# Minibinder design against CBR-MIF-4

The target was the Caenorhabditis protein CBR-MIF-4.

Target sequence: MQIVRIQTNIRAADVPEKLEQDVSYGLSVVMEMPSDKFVVIVEPAVRIRIGFEAKETTVAVVQFQTTRPSPRTENDIYAKKLTSILCDQLKLDSSRIFISFDFRDAKSFATQGKTIASLYE

Starting binder sequence: SLVDEIIEEIMGLEDFPEEDLAEIYERYLSLFEDDEDALFDFAEEVEKRIHEQGLGPGEEYHIVEVMLAVVRQVRKRIRARQQ

Computed backbone of the complex, before any changes:
């Protein structure tokens, strides 16, 4: 089970309507999981600044929470796919996309009123 | 395009039998065994197109699940060649 939160200072009108779906489909393939295992949240028009850069300099910040432990080499694959999708859809250079990978123990993540650990016992 | 071709073959099936789907997917996805990024891009576009065909959610889930299983098999072959 994955929660993907994408925050950007790009205006809502400039974020494609299908961004959540495209992220889900791309991650579905690289993680080999059905797209219904992904909850994608897109927050446009967020105030974001990198150091001393101008306010208008566009950026995207991604928090990728997953209950599937993955080695660095798999995270590199996921980061590459996410970055590619966001570069294409948001018209960003790859240097403007920052991804945090957060592993969540299955007992610390819940859906359907149960922990992920309880659903798969 | 190859995406148009595979979608035509998939949509030509009746009831989407797993064996027939897997045979189709194997033929097309194995074309990308030398380029894992191209494999991902192709499979992603196929998944998008399946969701655009107006099928029921159960049929869409099944058709995509078979694709992901074949993607996994192709990726195993790619990794084996790199070692």
């Amino acid at each position: 089970m994955q929660i993907v939160r994408i925050q950007t200072n790009i205006r809502a009108a400039d974020v494609p309507e299908k961004l959540e779906q495209d992220v889900s489909y791309g991650l579905s393939v690289v993680m080999e999981m059905p797209s219904d295992k992904f909850v994608v949240i897109v927050e446009p028009a967020v105030r974001i600044r990198i150091g001393f850069e101008a306010k208008e300099t566009t950026v995207a910040v991604v928090q990728f929470q997953t209950t599937r432990p993955s080695p660095r080499t798999e995270n590199d694959i996921y980061a590459k796919k996410l970055t590619s999708i966001l570069c294409d859809q948001l018209k960003l250079d790859s240097s403007r996309i920052f991804i945090s990978f957060d592993f969540r123990d299955a007992k610390s993540f819940a859906t359907q009123g149960k922990t992920i650990a309880s659903l798969y016992e | 395009s190859l995406v148009d071709e595979i979608i035509e073959e998939i949509m030509g099936l009746e009831d989407f039998p797993e064996e027939d789907l897997a045979e189709i997917y194997e033929r097309y996805l194995s074309l990308f065994e030398d380029d894992e990024d191209a494999l991902f891009d192709f499979a992603e576009e196929v998944e998008k197109r399946i969701h655009e065909q107006g099928l029921g959610p159960g049929e869409e889930y099944h058709i995509v699940e078979v694709m992901l299983a074949v993607v996994r098999q192709v990726r195993k072959r790619i990794r084996a060649r790199q070692q």

All structures and binding effects described here were computed by a model, and none was measured in an experiment.

Variant 1. Changing binder glutamate 45 to alanine and tyrosine 61 to arginine gave a design predicted to bind better than the start. On binder helix 4, Tyr61 had rested against target Pro34 and Asp36. Arg61 kept the proline contact and formed a salt bridge with Asp36, despite lying near the positive charge of target Lys37. Position 45 had no lasting target contact before or after, so the new charge pair was the likelier source of the gain, although it was not tested alone. Both changes were carried forward into the running best.

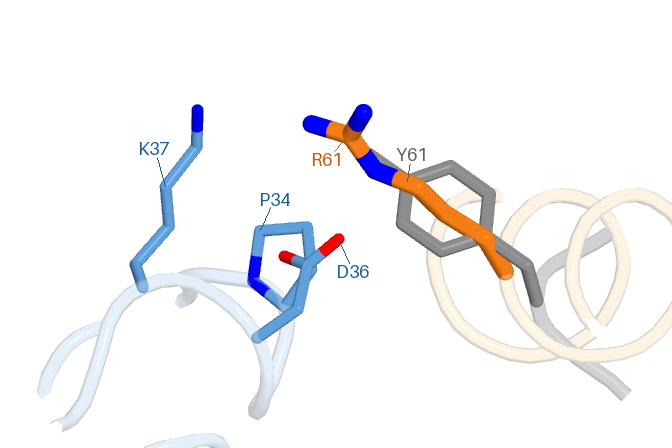
Binder tyrosine 61 to arginine beside target Pro34, Asp36 and Lys37, with the old side chain in gray, the new one in orange and target residues in blue. Dashes in these pictures mark polar contacts in a single prediction; only those that persist from model to model count as bonds in the text.

Variant 2. With methionine 67 changed to isoleucine and arginine 75 to valine, the binder was predicted to bind far worse than the running best. Both sat on helix 4, where Met67 had only grazed target Val29, while Arg75 had hydrogen bonded to the backbone of target Val30 and paired with Glu32. The variant could not be placed reliably on the target. Valine's lack of charge and reach offered a plausible, though unisolated, explanation.

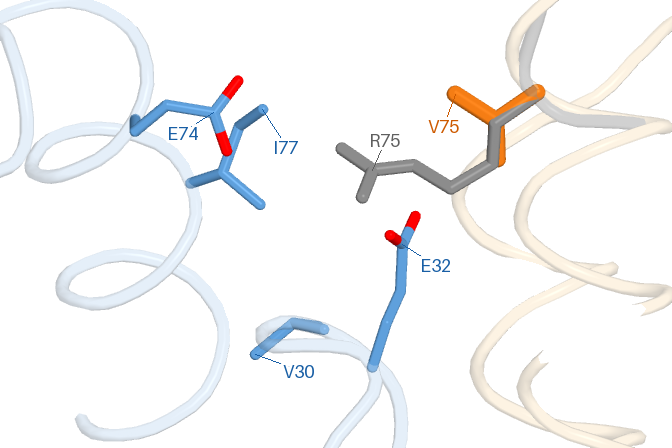
Binder arginine 75 to valine, overlaid on the earlier pose, with target Val30, Glu32, Glu74 and Ile77.

Variant 3. Binder lysine 48 to tyrosine, together with glutamate 65 to isoleucine, was strongly disfavored by the calculation. Lys48, on helix 3, had lain against target Asp22 and Tyr25 and formed a salt bridge with the aspartate, while binder Glu65 had touched target Pro34. No dependable complex emerged. Replacing flexible, charged side chains with bulky neutral ones may have spoiled the fit at either site.

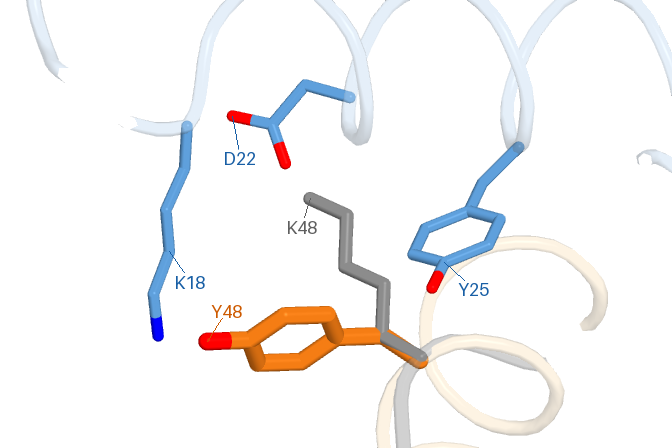
Binder lysine 48 to tyrosine, overlaid on the earlier pose, with target Lys18, Asp22 and Tyr25.

Variant 4. Arginine 61 was changed to glutamate, and the binder was predicted to bind worse. The contact with target Pro34 and the salt bridge with Asp36 disappeared, leaving a negative side chain close to that same aspartate. Because this change came alone, it gave direct support to the idea that charge mattered here: an attraction had apparently become a repulsion.

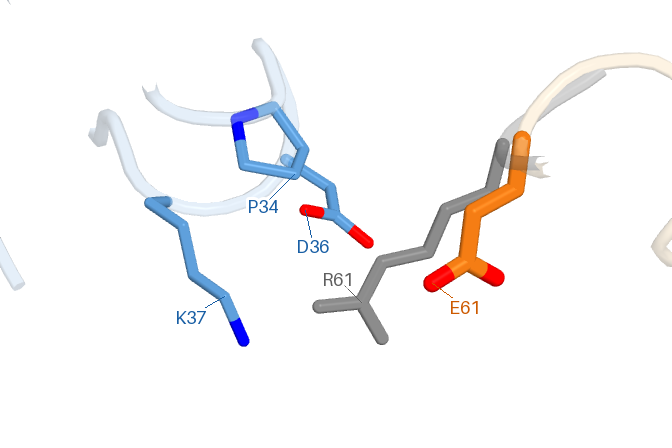
Binder arginine 61 to glutamate beside target Pro34, Asp36 and Lys37.

Variant 5. Binder glutamine 53 to leucine and glutamate 59 to arginine were jointly favored by the calculation. Neither position 53 on helix 3 nor position 59 on helix 4 held a consistent contact with the target, before or after, so the contacts did not explain the gain. An effect on the binder's own fold or overall charge was possible. Both changes joined the running best.

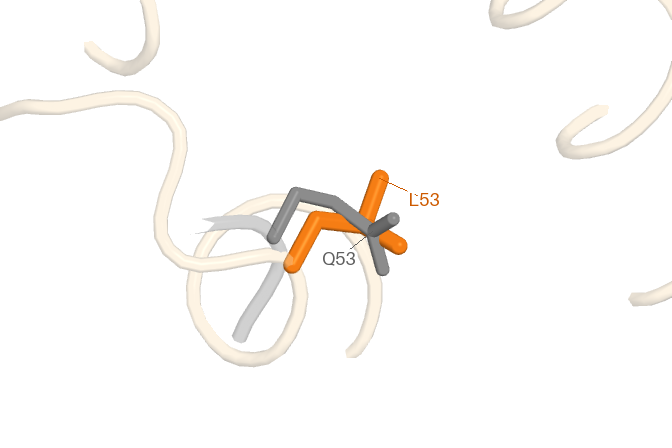
Binder glutamine 53 to leucine, with no target residue near enough to be drawn.

Variant 6. A binder carrying phenylalanine 40 to leucine and arginine 75 to serine was predicted to bind much worse. From helix 3, Phe40 had covered a hydrophobic patch formed by target Val29, Val30 and Ile77, while binder Arg75 had made salt bridges with target Glu32 and Glu74. The variant's position on the target was uncertain. The smaller side chains could have weakened both nonpolar packing and charge pairing, in unknown proportions.

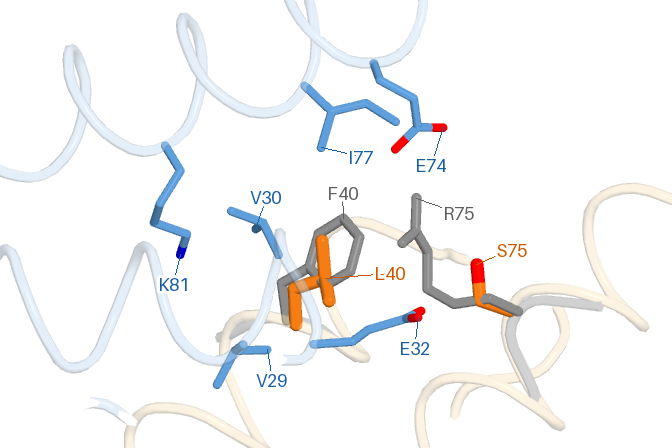
Binder phenylalanine 40 to leucine and arginine 75 to serine, overlaid on the earlier pose, with target Val29, Val30, Glu32, Glu74 and Ile77.

Variant 7. On its own, binder phenylalanine 40 to methionine was disfavored by the calculation. Met40 still met target Val29 and Val30 but no longer reached Ile77, and binder Arg75 lost its salt bridge with target Glu74. Hydrophobic character alone therefore seemed insufficient. The broad, rigid ring probably spanned this patch better than a slender, flexible chain.

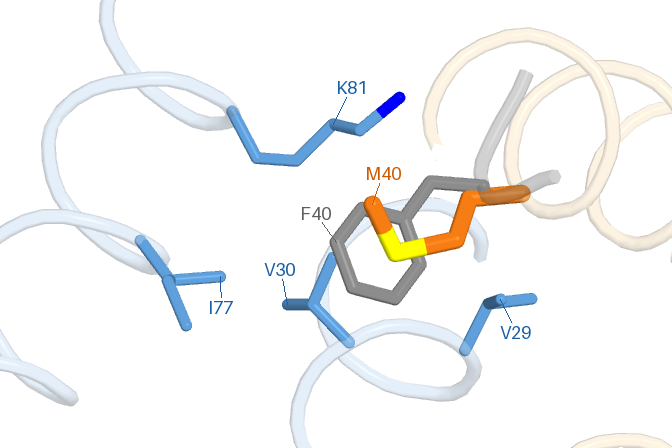
Binder phenylalanine 40 to methionine among target Val29, Val30, Ile77 and Lys81.

Variant 8. After glutamate 47 was changed to leucine and arginine 61 to lysine, the binder was predicted to bind worse. Leu47, on helix 3, stayed against target Tyr25 but could not reproduce glutamate's hydrogen bond to Ser28. Binder Lys61 preserved the salt bridge with target Asp36 while losing contact with Pro34, and binder Leu68 came away from target Val29. Keeping a positive charge at position 61 was thus not enough in this combination, though either change could have caused the decline.

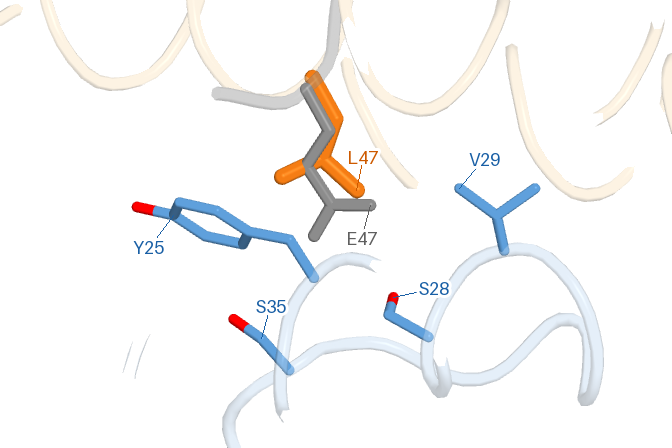
Binder glutamate 47 to leucine near target Tyr25, Ser28, Val29 and Ser35.

Variant 9. Binder glutamate 36 to tyrosine was combined with arginine 61 to histidine, and the calculation strongly disfavored the pair. Glu36, on helix 3, had just brushed target Ile77, and the tyrosine found no stable partner. Binder His61 retained contact with target Pro34 but made no salt bridge to Asp36, as expected of a shorter, mostly neutral side chain. That loss probably contributed, but the contacts did not fully account for so large a drop.

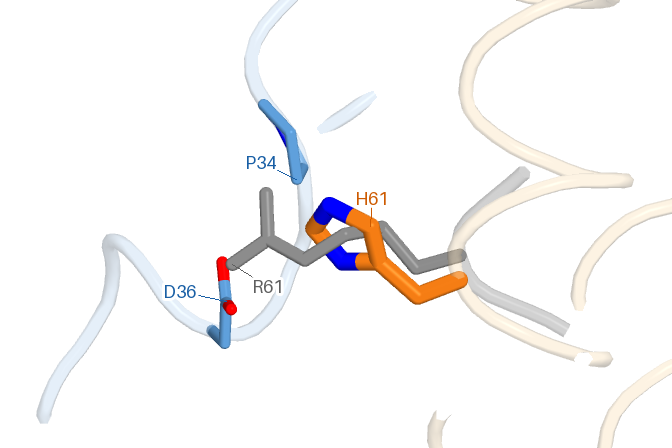
Binder arginine 61 to histidine next to target Pro34 and Asp36.

Variant 10. Changing histidine 51 to tyrosine and arginine 61 to valine produced a binder predicted to bind worse. At position 51 on helix 3, the new ring leaned on target Tyr25 as the old one had. Binder Val61 touched target Pro34 but offered no charge to Asp36. A new hydrogen bond from binder Glu47 to the backbone of target Ser35 did not rescue the variant, whose clearest loss was the salt bridge.

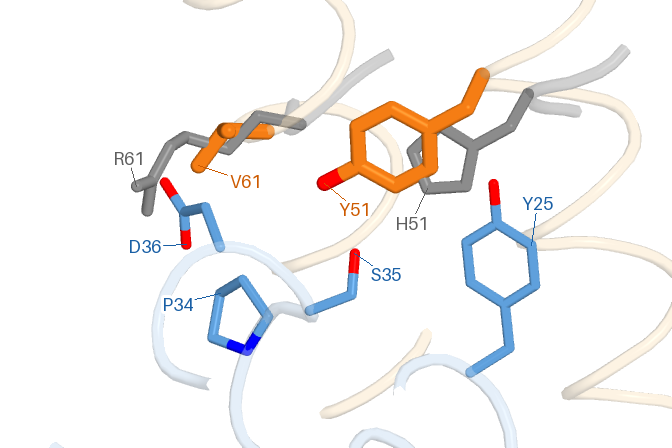
Binder arginine 61 to valine and histidine 51 to tyrosine with target Tyr25, Pro34, Ser35 and Asp36.

Variant 11. The pairing of binder aspartate 37 to arginine with arginine 79 to tyrosine was heavily disfavored by the calculation. Asp37 on helix 3 had formed a salt bridge with target Lys80, as had Arg79 on helix 4 with target Glu74. The model settled on no trustworthy arrangement. The first change would have set like charges together and the second removed a complementary charge, so both were plausible causes.

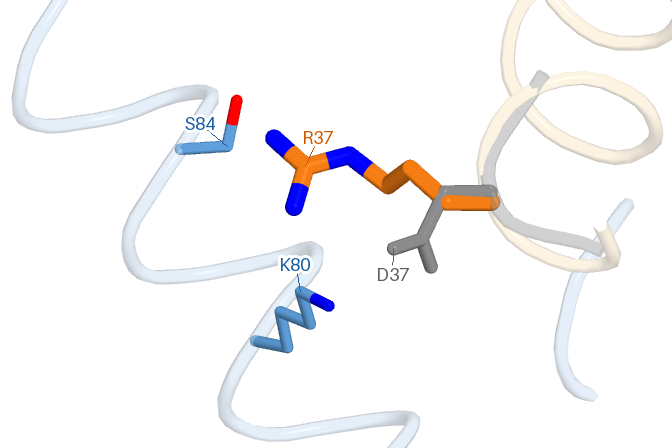
Binder aspartate 37 to arginine, overlaid on the earlier pose, with target Lys80 and Ser84.

Variant 12. With glutamate 44 changed to arginine, the binder was predicted to bind worse. This helix 3 position still lay against target Tyr25 and Gly26, but its salt bridge with Lys81 was gone. Elsewhere, binder Phe40 gained contact with target Lys81, and binder Arg75 no longer paired with target Glu74. A long, positive side chain seemed poorly suited to a site bordered by a lysine.

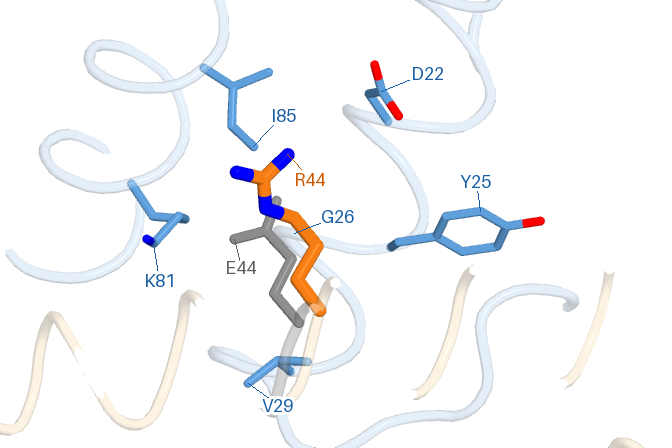
Binder glutamate 44 to arginine among target Asp22, Tyr25, Gly26, Lys81 and Ile85.

Variant 13. Binder glutamate 47 to lysine and glutamate 65 to leucine gave a design predicted to bind far worse. Lys47 touched target Tyr25 and Ser28, but hydrogen bonded to Ser35 instead of Ser28. Leu65 kept the contact with target Pro34, whereas binder Leu68 lost it, and binder His51 gained a hydrogen bond to target Tyr25. These mixed rearrangements did not readily explain the size of the decline.

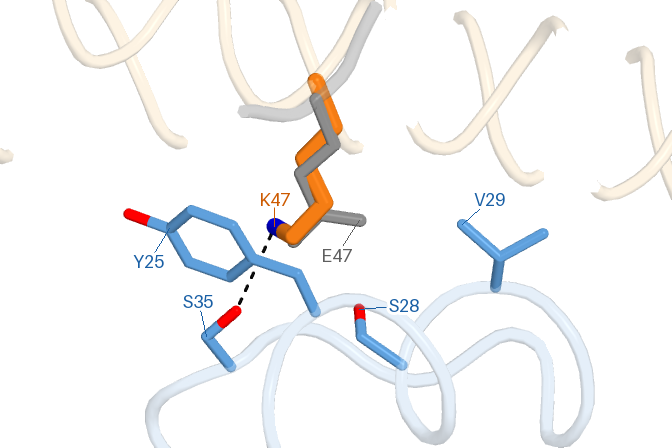
Binder glutamate 47 to lysine near target Tyr25, Ser28, Val29 and Ser35.

Variant 14. When binder phenylalanine 40 was changed to isoleucine and leucine 68 to tyrosine, the calculation strongly disfavored the result. Phe40 had covered target Val29, Val30 and Ile77, while Leu68 on binder helix 4 had nestled among target Val29, Glu32, Met33 and Pro34. No reliable binding geometry was found. Isoleucine may have underfilled the first site, or tyrosine may have crowded the second.

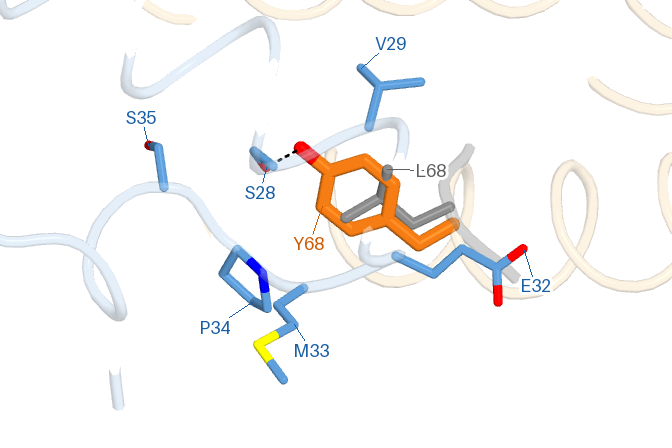
Binder leucine 68 to tyrosine with target Val29, Glu32, Met33 and Pro34.

Variant 15. Glutamate 44 to serine and arginine 72 to isoleucine were made together, and the binder was predicted to bind much worse. Glu44 had contacted target Tyr25 and Gly26 and paired with Lys81, while Arg72 on binder helix 4 had rested against target Glu32. The new contacts could not be read because the placement was uncertain. Serine was perhaps too short for its site, and isoleucine a poor neighbor for the acidic loop residue.

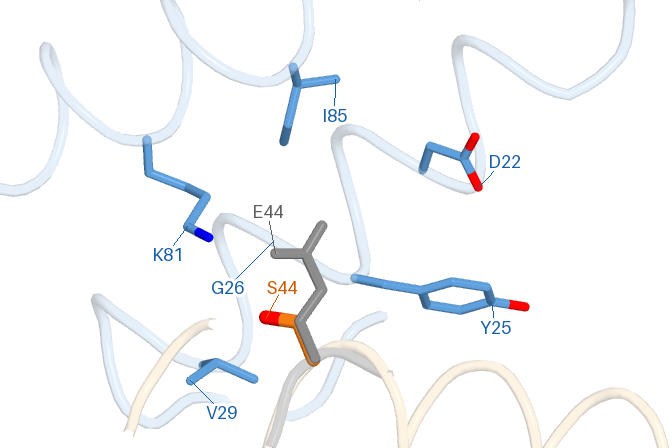
Binder glutamate 44 to serine, overlaid on the earlier pose, with target Asp22, Tyr25, Gly26, Lys81 and Ile85.

Variant 16. Binder lysine 48 to asparagine, accompanied by arginine 75 to methionine, was disfavored by a wide margin in the calculation. Lys48 had paired with target Asp22 and touched Tyr25, and Arg75 had bridged to target Glu32 and Glu74. The variant lacked a well-defined position on the target. Both replacements were neutral, suggesting that positive charge opposite these acidic residues mattered at one site or both.

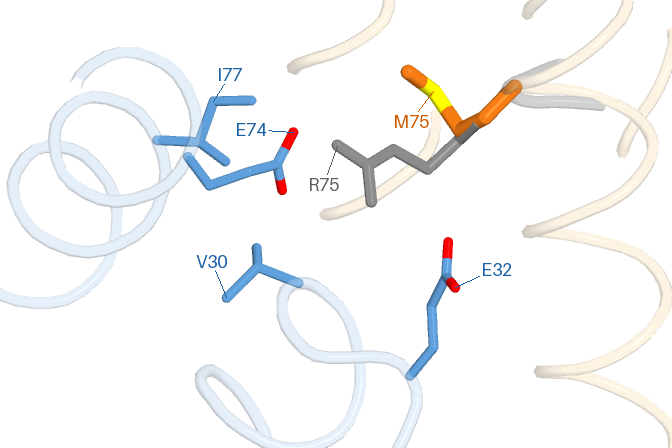
Binder arginine 75 to methionine, overlaid on the earlier pose, with target Val30, Glu32, Glu74 and Ile77.

Variant 17. A binder with phenylalanine 42 changed to tyrosine and glycine 58 to glutamate was predicted to bind about as well as the running best. Position 42 on helix 3 and position 58 on helix 4 made no persistent target contact in either design, consistent with the neutral result. Neither change was kept.

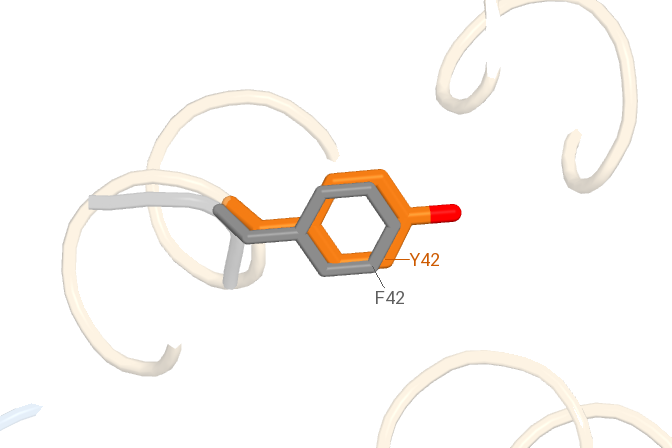
Binder phenylalanine 42 to tyrosine, with no target residue close enough to appear.

Variant 18. The single change of binder glutamate 44 to histidine was favored by the calculation. His44 kept the contacts with target Tyr25 and Gly26 and also pressed against Lys81 and Ile85. In place of the salt bridge, it made hydrogen bonds to target Asp22 and Lys81 and to the backbone of Asp22 and Gly26. A compact ring able to donate and accept hydrogen bonds apparently suited this mix of acidic, basic and nonpolar neighbors, even though binder Leu68 lost contact with target Pro34. The variant became the running best.

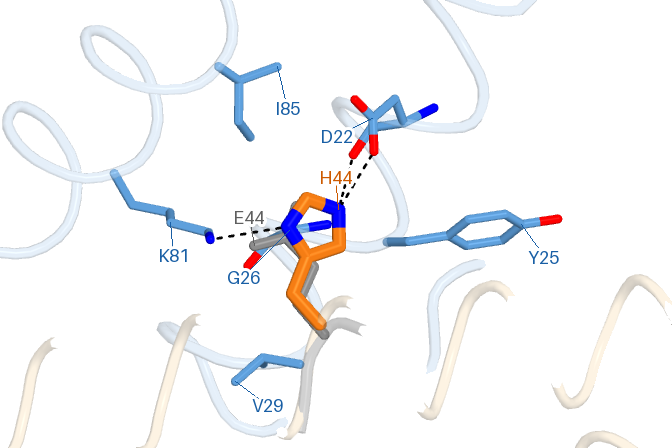
Binder glutamate 44 to histidine among target Asp22, Tyr25, Gly26, Lys81 and Ile85.

Variant 19. With glutamate 47 changed to leucine and arginine 61 to methionine, the binder was predicted to bind worse. Leu47 again kept target Tyr25 but gave up the hydrogen bond to Ser28. Met61 only skimmed target Asp36, without the salt bridge or the Pro34 contact. Binder His51 gained hydrogen bonds to target Gln21 and Tyr25, while binder Leu68 lost target Val29. The losses seemed to outweigh the gains, though the two changes could not be separated.

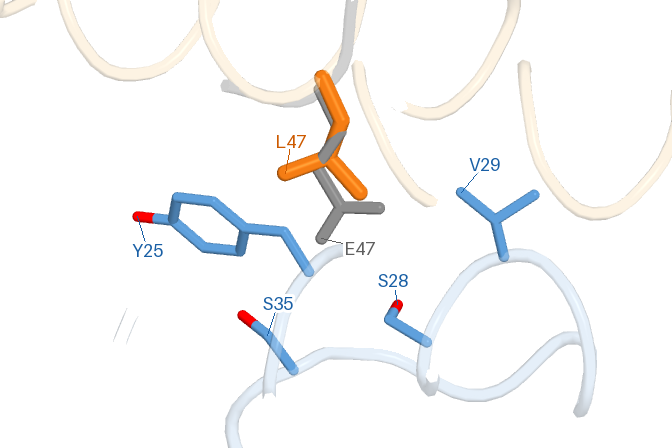
Binder glutamate 47 to leucine beside target Tyr25, Ser28, Val29 and Ser35.

The best design overall was variant 18, which carried glutamate 44 to histidine, glutamate 45 to alanine, glutamine 53 to leucine, glutamate 59 to arginine and tyrosine 61 to arginine. It was predicted to bind far better than the start, and its interface was modelled with confidence.

Final binder sequence: SLVDEIIEEIMGLEDFPEEDLAEIYERYLSLFEDDEDALFDFAHAVEKRIHELGLGPGRERHIVEVMLAVVRQVRKRIRARQQ

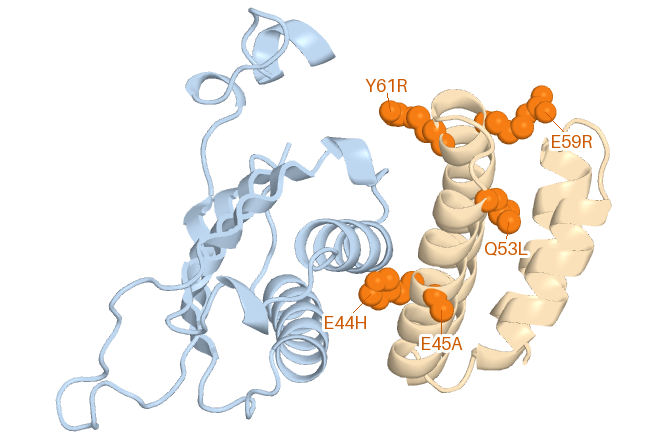
The whole final complex, with the target in pale blue, the binder in pale orange and side chains that differ from the start as orange spheres.

The predictions favored a binder whose helices 3 and 4 presented a hydrophobic center surrounded by complementary polar groups. At the center, aromatic Phe40 covered target Val29, Val30 and Ile77, small Ala43 met target Val29, and aliphatic Leu68 met target Val29 and Met33. Single changes gave the firmest preferences: phenylalanine over methionine at binder position 40, histidine over glutamate and glutamate over arginine at 44, and arginine over glutamate at 61. Of the residues tried at 61, only arginine combined packing against target Pro34 with a salt bridge to Asp36.

Around that center, the favored design set acidic binder Asp37 and Asp41 opposite target Lys80 and Lys81, and basic binder Arg72, Arg75 and Arg79 opposite target Glu32 and Glu74. Binder Glu47, Lys48 and His51 lay against target Tyr25, with Glu47 also hydrogen bonding to target Ser28. Support for these positions was less direct, coming from modelled contacts and paired changes, although every variant that replaced Arg75 was strongly disfavored. Overall, the predictions argued against giving up the ring at binder position 40, placing a positive charge at 44 or a negative one at 61, and exchanging the surrounding charged side chains for ones that could not maintain their polar contacts.